Designing a minibinder against a DUF1579 protein

A tryptophan on a strand of the target, a DUF1579 domain-containing protein from the Terrabacteria group, marks this site, offering both a broad ring to pack against and a hydrogen bond donor.

Target sequence: MNKTIMGDFLLSSGPATEYADKLMQYGQFVGSWDIDCTWFDSTGAQTQKKGEWHFGWILGGRGVQDVLFVKGAPPENYGTTLRCYDPSLDAWHIVWMQPYGREFVHLIGRKVGDRMINEGCGYNLTQLERWSFTEITASSFVWRGEISTDNGQTWILQQEMRAVRVSS

Starting binder: SKEEYRERAQAIADEVAEIYKSKGGLLSREERRELIQETIDKHKADIPIRDVIIDLGRHSLGR

A model of the two together, with the target as the first chain:
Amino acid sequence: MNKTIMGDFLLSSGPATEYADKLMQYGQFVGSWDIDCTWFDSTGAQTQKKGEWHFGWILGGRGVQDVLFVKGAPPENYGTTLRCYDPSLDAWHIVWMQPYGREFVHLIGRKVGDRMINEGCGYNLTQLERWSFTEITASSFVWRGEISTDNGQTWILQQEMRAVRVSS
Amino acid sequence: SKEEYRERAQAIADEVAEIYKSKGGLLSREERRELIQETIDKHKADIPIRDVIIDLGRHSLGR
């Protein structure tokens, strides 16, 4: 529980009532998750680390924000995502920021079948980004990060996160 | 060897990532691509830019 004035205005306990079923497209992830992070290099070799991913409601329940980090990382290495639903697009405006790595990525997120698909591009980066939440249950999901260096003709899996919900 | 290639590609990606940390906001899209190629050339490596872009991924936590 955040005890600051800023936290009191930022955080919310649930979705806004208007568009609540749409807001649950990302609201379903609200809570805390232990994650297994896997990176795939250009030869197919893997690097694995343990992480934490925490989602919460923001801005009167019109958005969802997270914090993501490798366990033991100092706070300056954390990343955060702002996700806000836009009913005019039936889609989400998404901004990932990780200042330590100078990473800032804008994406548009949409529900596609049982998955959430986020597409966009990082600030001043040349590759396209396609991120997905898939294999979703109440207590687990798989996130995948793919890039394209040929304008979407081919996609390469760069990162995978396997998440298990932390029991309250 | 495959292991030698991997180590060299990873070393180049690590060096690029450090420069992005110090200069990232100053670099245009074209300058970032040029930096990758310059770093490949500095290491006298026969490694395509594509592979370095892929290998930079481990410097990103999530998205």
């Amino acid at each position: 529980m955040n005890k600051t004035i800023m936290g009191d205005f930022l955080l919310s306990s649930g979705p806004a009532t208007e568009y609540a079923d749409k807001l649950m497209q990302y609201g379903q992830f609200v809570g805390s998750w232990d994650i297994d992070c896997t990176w795939f290099d250009s030869t197919g070799a893997q690097t694995q680390k343990k992480g934490e991913w925490h989602f919460g409601w923001i801005l009167g329940g019109r958005g969802v924000q997270d914090v993501l980090f490798v366990k033991g990382a100092p706070p300056e290495n954390y990343g955060t995502t702002l996700r806000c639903y836009d009913p005019s697009l039936d889609a989400w405006h998404i901004v990932w920021m990780q200042p330590y790595g100078r990473e800032f990525v804008h994406l548009i997120g949409r529900k596609v079948g049982d998955r959430m698909i986020n597409e966009g591009c990082g600030y001043n980066l040349t590759q396209l980004e396609r991120w997905s939440f898939t294999e979703i249950t109440a207590s687990s999901f798989v996130w995948r990060g793919e890039i394209s260096t040929d304008n979407g003709q081919t996609w390469i899996l760069q990162q995978e996160m396997r998440a298990v919900r932390v029991s309250s | 060897s495959k292991e030698e290639y991997r180590e060299r590609a990873q070393a180049i990606a690590d060096e690029v990532a450090e420069i992005y940390k110090s200069k990232g906001g100053l670099l245009s899209r074209e300058e970032r691509r040029e930096l990758i190629q310059e770093t490949i050339d500095k290491h006298k490596a026969d490694i395509p830019i594509r592979d370095v872009i892929i290998d930079l991924g481990r410097h990103s936590l999530g998205r």

That tryptophan, Trp39, meets the 63-residue binder where its third helix runs into a short tail. All structures and binding effects here are computed, and only experiments could confirm them. Each design mutates the parent sequence, meaning the best binder so far, which changes only when a design improves on it.

Problem: What happens with Tyr5Phe in the first helix and Gly57Thr in the third?

Solution: Predicted affinity decreases sharply, and the binder cannot be placed reliably. Tyr5 originally rests on target Thr43, while the Gly57 backbone hydrogen bonds to target Trp39. A branched side chain may crowd that close approach, though either mutation could be responsible.

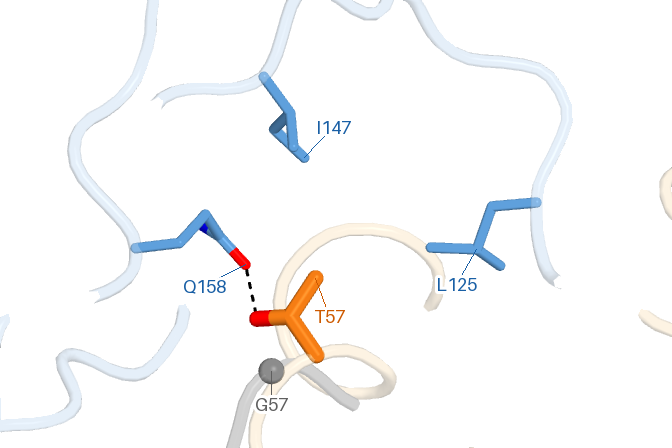
Gly57Thr is shown with the old residue in gray, the new in orange, and target Leu125, Ile147 and Gln158 in blue. These views use one predicted model apiece and draw its polar contacts as dashes; the text follows the consensus of the predictions, so the two can differ.

Problem: How does the binder fare with Arg29Pro in the second helix and Asp55Phe in the third?

Solution: Predicted binding is much weaker, with no dependable structure. In the parent sequence, Arg29 lies along target Asn124, Leu125 and Thr126, and Asp55 hydrogen bonds to target Ser42. Phenylalanine removes a like charge near target Asp41, but losing aspartate's polar group and arginine's reach may cost more.

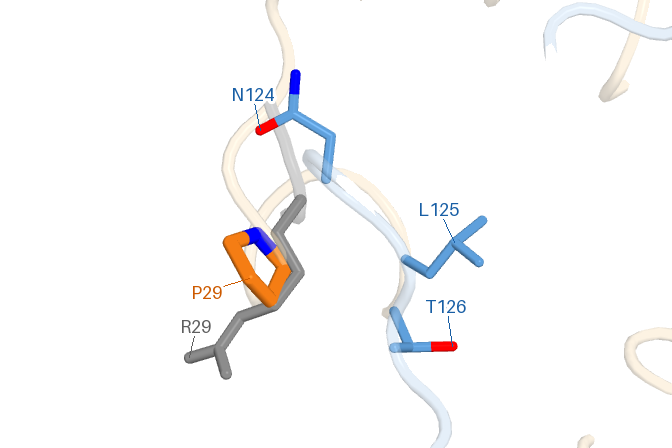
Arg29Pro appears beside target Asn124, Leu125 and Thr126.

Problem: What about Arg32Phe in the second helix, with Gly57Leu?

Solution: The pair is expected to hurt greatly. Arg32 normally leans on target Asn124 and Leu125. A rigid ring may fit that loop poorly, or leucine may lack room near target Trp39, but the new arrangement is too uncertain to tell.

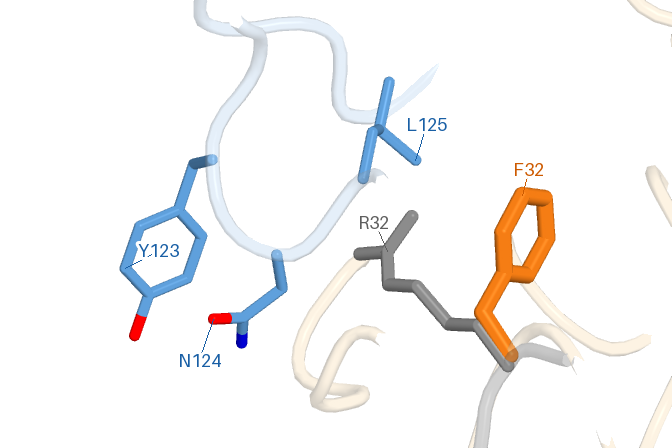
Arg32Phe is laid onto the earlier pose, near target Tyr123, Asn124 and Leu125.

Problem: What do Ser60Asp and Leu61Tyr do in the tail?

Solution: Predicted affinity decreases, and no clear placement emerges. Ser60 hydrogen bonds to target Glu103, which would probably repel aspartate. Leu61 nestles against target Leu68 and Gln98, where tyrosine may be too bulky.

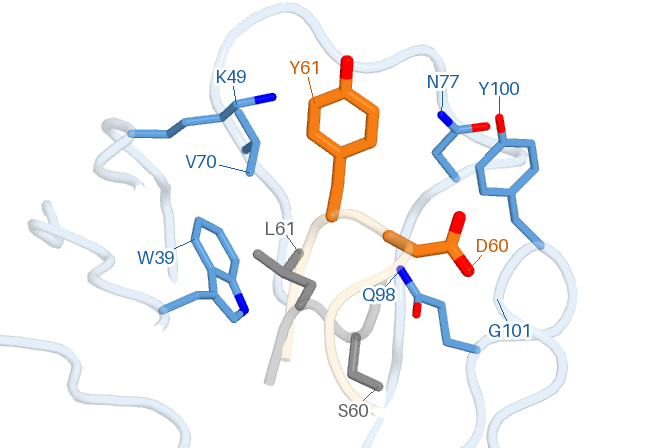
Ser60Asp and Leu61Tyr are shown with target Trp39, Val70 and Gln98.

Problem: Suppose we make Leu27Ile, in the loop after the first helix, and Arg33Asn, in the second helix. What follows?

Solution: Predicted binding is weaker. Leu27 bonds to target Asn124 through its backbone, and Arg33 only grazes target Thr126. Without a trustworthy new structure, these contacts leave the loss unexplained.

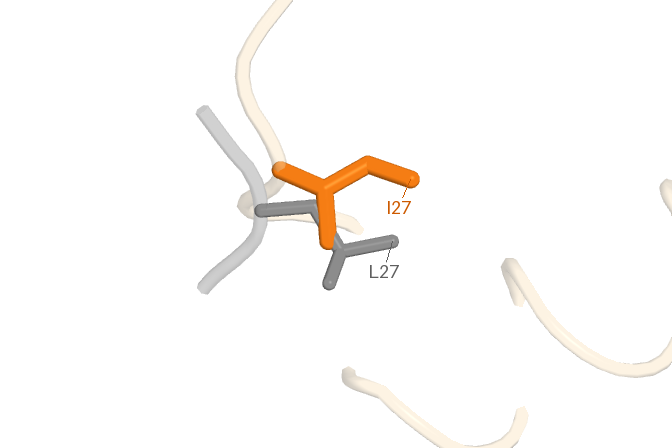
Leu27Ile is shown with no target residue close enough to draw.

Problem: How about Arg32Gln, with His59Gln in the third helix and Arg63Ile at the tail's tip?

Solution: Predicted affinity decreases steeply, leaving the binding mode unresolved. Arg63 forms a salt bridge with target Glu103 and lies against target Trp96, Trp131 and Trp143. An acid among aromatic rings suits a cation, so isoleucine is a plausible culprit. His59 hardly reaches the target, but shortening Arg32 may also matter.

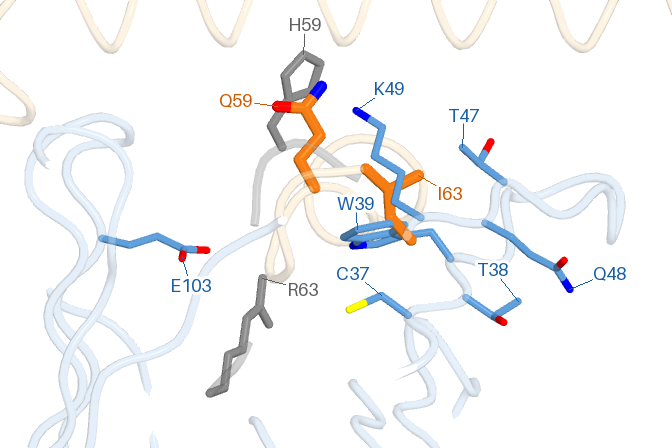
Arg63Ile and His59Gln are laid onto the earlier pose, with target Trp39, Lys49 and Glu103.

Problem: What comes of Arg6Ile in the first helix, Ile54Phe in the third, and Arg63Lys?

Solution: Together they are expected to hurt badly, and no convincing complex results. Arg6 contacts target Asp41, Thr43 and Ala45, while Ile54 fits against target Asp41, Ser42 and Ile156. Phenylalanine may overfill that space, and lysine lacks arginine's flat end for stacking on tryptophans.

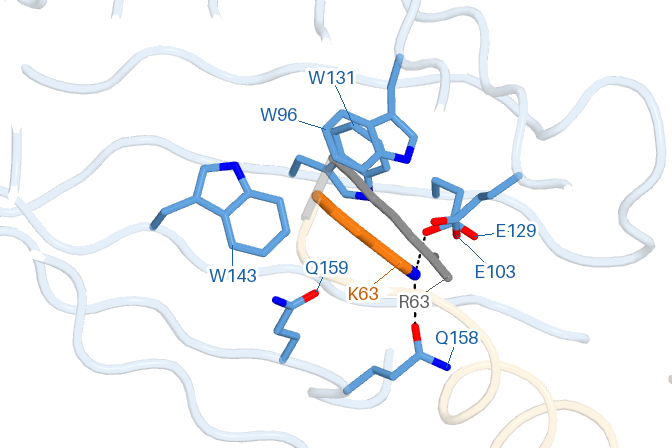
Arg63Lys appears with target Trp96, Glu103, Trp131 and Trp143.

Problem: Where do Arg6Ala and Leu61Met take us?

Solution: Predicted affinity increases, and this design becomes the parent sequence. Met61 keeps leucine's contact with target Leu68 and adds Cys37, Trp39, Phe69 and Val70, while its backbone hydrogen bond moves from target Gln159 to Gln98. Ala6 only brushes the target. Flexible methionine probably fills this hydrophobic patch better, although its effect is not isolated.

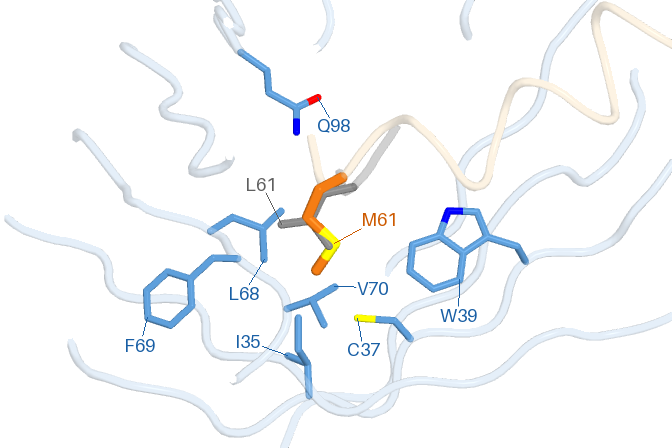
Leu61Met is shown with target Cys37, Trp39, Leu68, Phe69 and Val70.

Problem: What of Tyr20His in the first helix, with Leu26Pro and Leu27Ala in the following loop?

Solution: Predicted binding is stronger, so all three carry forward. His20 loses tyrosine's hydrogen bond to target Asn124 and most of its contact with Arg102. Pro26 gives up leucine's packing against target Arg102, Phe104 and Tyr123, but takes over the backbone bond to Asn124 from position 27. Binder Arg32 gains target Thr126. With so much packing lost, the contacts explain little; proline may stiffen the loop favorably.

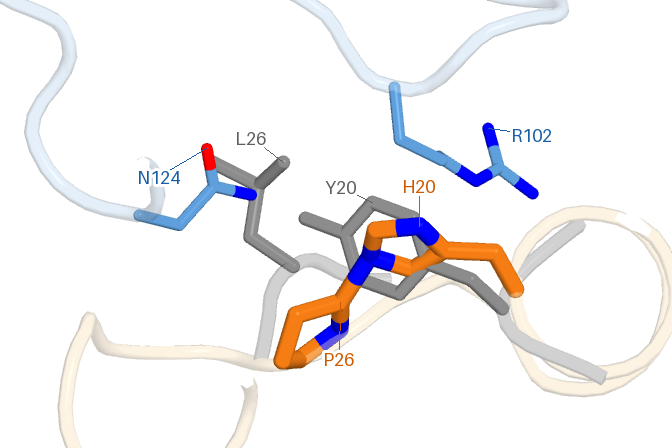
Leu26Pro and Tyr20His appear near target Arg102 and Asn124, with the old binder laid onto the new pose.

Problem: What is the effect of Ile49Val and Ile53Val in the third helix?

Solution: Predicted affinity increases greatly, and both join the parent sequence. Position 49 has no lasting target contact either way, and Val53 keeps isoleucine's contacts with target Gln127, Thr149 and Gln158. Elsewhere, binder His20 gains a hydrogen bond to the target's Arg102 backbone and packing against Asn124, while binder Lys21 reaches target Gly101. The smaller side chains may let the helices settle differently.

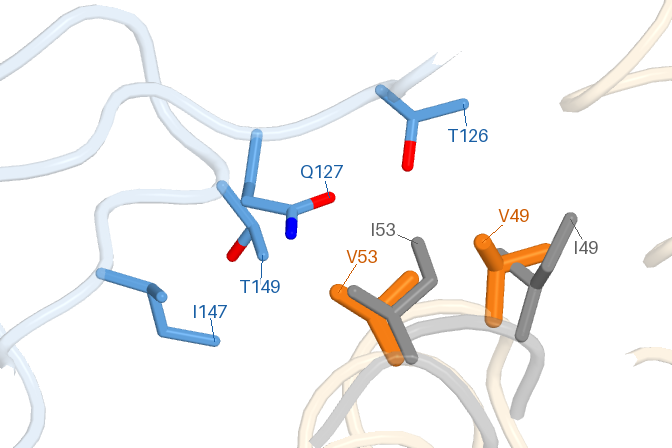
Ile53Val and Ile49Val are shown with target Gln127, Ile147 and Thr149.

Problem: How does this parent sequence respond to Ala6Asn and Gly57Val?

Solution: Predicted binding is far weaker, with no reliable placement. Ala6 is peripheral, whereas Gly57 bonds to target Trp39. Threonine, leucine and valine at 57 all accompany large losses, suggesting a lack of room, though none is tested alone.

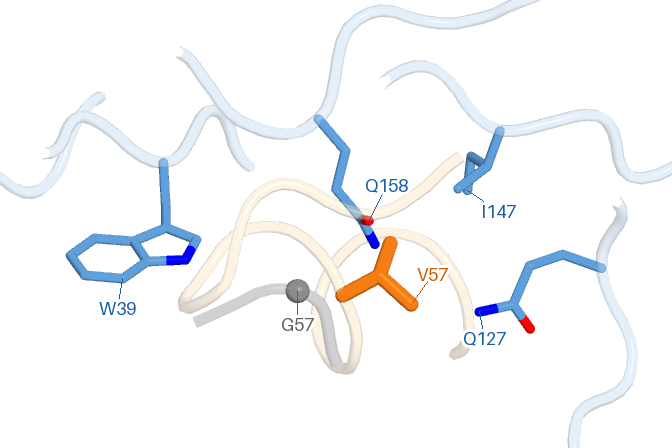
Gly57Val is laid onto the earlier pose, near target Trp39, Ile147 and Gln158.

Problem: What would you expect from Arg32Leu and Met61Thr?

Solution: A large decrease in predicted affinity follows, and the geometry becomes uncertain. Threonine is probably too short and polar for methionine's patch around target Leu68. Leucine may also fail to span target Asn124 to Thr126 as Arg32 does.

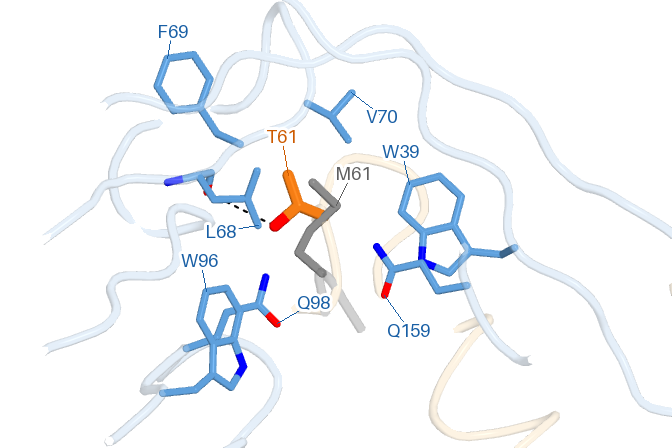
Met61Thr appears with target Trp39, Leu68, Phe69 and Val70.

Problem: And Gly25Asn, in the loop after the first helix, with Ile54Leu?

Solution: These are expected to hurt considerably. Asn25 adds a hydrogen bond to the target's Arg102 backbone, and Leu54 adds packing against target Ile147 and Gln158. However, binder His20 loses its hold on target Arg102 and Asn124, which may outweigh those gains.

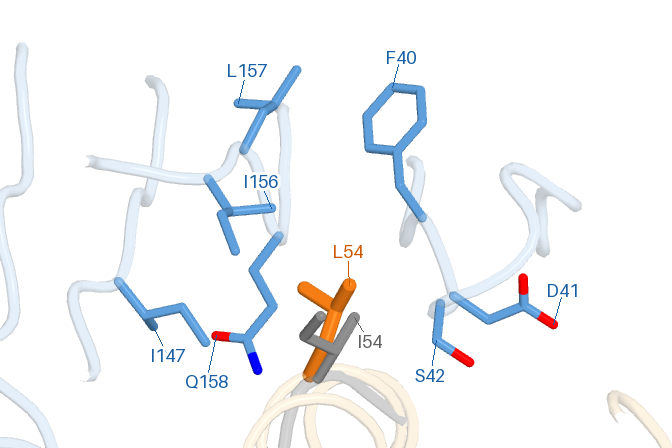
Ile54Leu is shown with target Asp41, Ser42, Ile147 and Ile156.

Problem: What results from Lys21Arg in the first helix, with Arg29His and Asp55Ser?

Solution: Predicted binding is much weaker, and the new contacts cannot be assigned. In the parent sequence, Lys21 rests on target Tyr100 and Gly101, and Arg29 hydrogen bonds to the target backbone at Gly122 and Leu125. Histidine may not reach as far, and serine may lose Asp55's bonds to target Ser42.

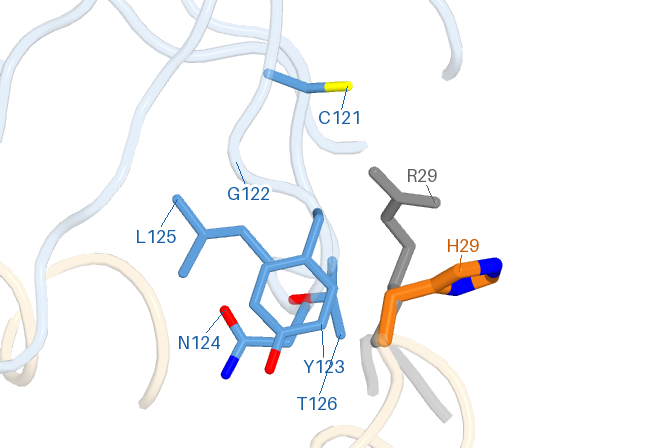
Arg29His appears beside target Gly122, Tyr123, Leu125 and Thr126.

Problem: How do Val53Leu and Arg63Phe compare with the parent sequence?

Solution: Predicted affinity decreases markedly. Leu53 keeps its backbone bond to target Gln158 but loses Gln127 and Thr149. Phe63 leaves target Glu103, Trp131 and Trp143 for Trp39, Thr47 and Lys49, and this packing probably cannot replace the salt bridge.

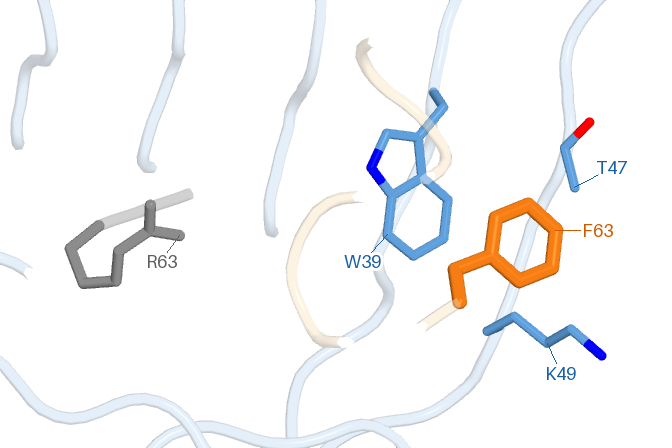
Arg63Phe is shown near target Trp39, Thr47 and Lys49, with the old binder laid onto the new pose.

Problem: What if Ala9Met in the first helix accompanies Arg63Lys?

Solution: Predicted binding is far weaker. Met9 gains contact with target Asp41, but Lys63 finds no stable partner, and binder His20 loses target Arg102 and Asn124. Positive charge alone seems insufficient at the tail's tip.

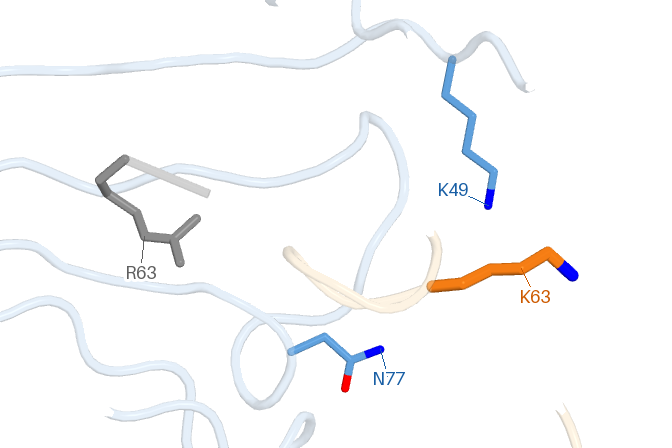
Arg63Lys appears with target Lys49 and Asn77, with the old binder laid onto the new pose.

Problem: What happens with Ser28Phe, just before the second helix, and Ser60Asp?

Solution: The combination is expected to hurt severely, and it yields no credible pose. Ser28 only skims target Tyr123 and Asn124. Both designs containing Asp60 lose ground, consistent with repulsion from target Glu103, though the new ring may contribute.

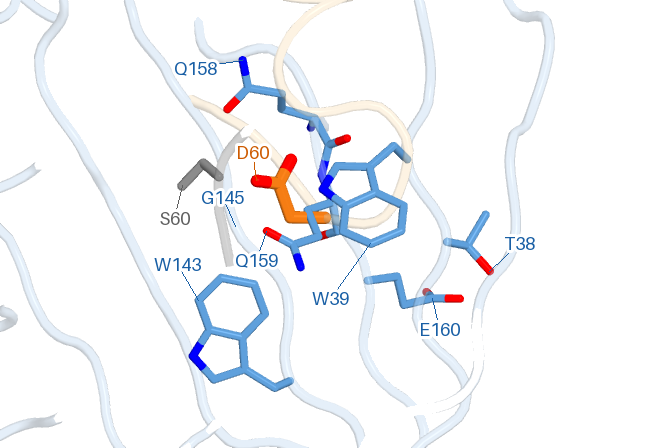
Ser60Asp is laid onto the earlier pose, near target Trp39, Trp143 and Gln159.

Problem: What do Ile54Ala and His59Tyr do in the third helix?

Solution: Predicted affinity decreases substantially. Ala54 retains target Ser42 and the backbone bond to Gln158 but loses Asp41 and Ile156, probably leaving a gap. Tyr59 makes only glancing contact, and binder His20 again disengages.

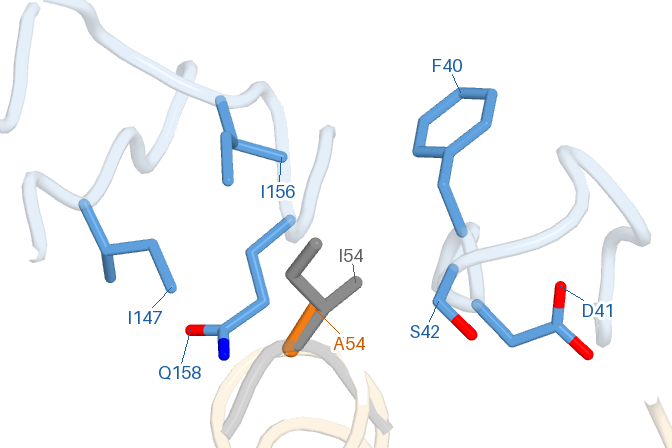
Ile54Ala is shown with target Asp41, Ser42, Ile156 and Gln158.

The best design carries Arg6Ala, Tyr20His, Leu26Pro, Leu27Ala, Ile49Val, Ile53Val and Leu61Met, and its predicted binding is much stronger than that of the starting binder.

Final sequence: SKEEYAERAQAIADEVAEIHKSKGGPASREERRELIQETIDKHKADIPVRDVVIDLGRHSMGR

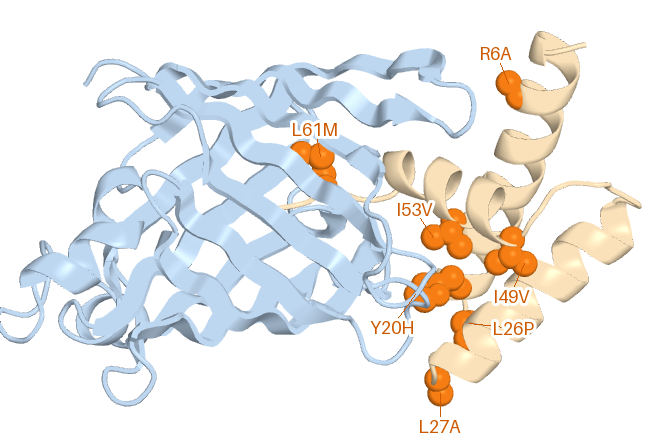
The final complex shows the target in pale blue and the binder in pale orange, with mutated side chains as orange spheres.

What, then, does this target want? In the binder's tail, the predictions favor arginine at 63 for target Glu103 and its neighboring tryptophans, a flexible hydrophobic methionine at 61, and a small, neutral hydrogen bonder at 60. In the third helix, they favor glycine at 57 beside target Trp39, valines at 49 and 53, isoleucine at 54, and aspartate at 55 for target Ser42. Binder Arg29 and Arg32 cover the target loop around Leu125, while binder His20, Lys21 and Pro26 meet the target from Tyr100 to Arg102.

The predictions disfavor bulk at 57, an acid at 60, tyrosine or threonine at 61, and replacing Ile54 or the arginines at 29, 32 and 63. Because every design changes several residues at once, each of these preferences remains an inference.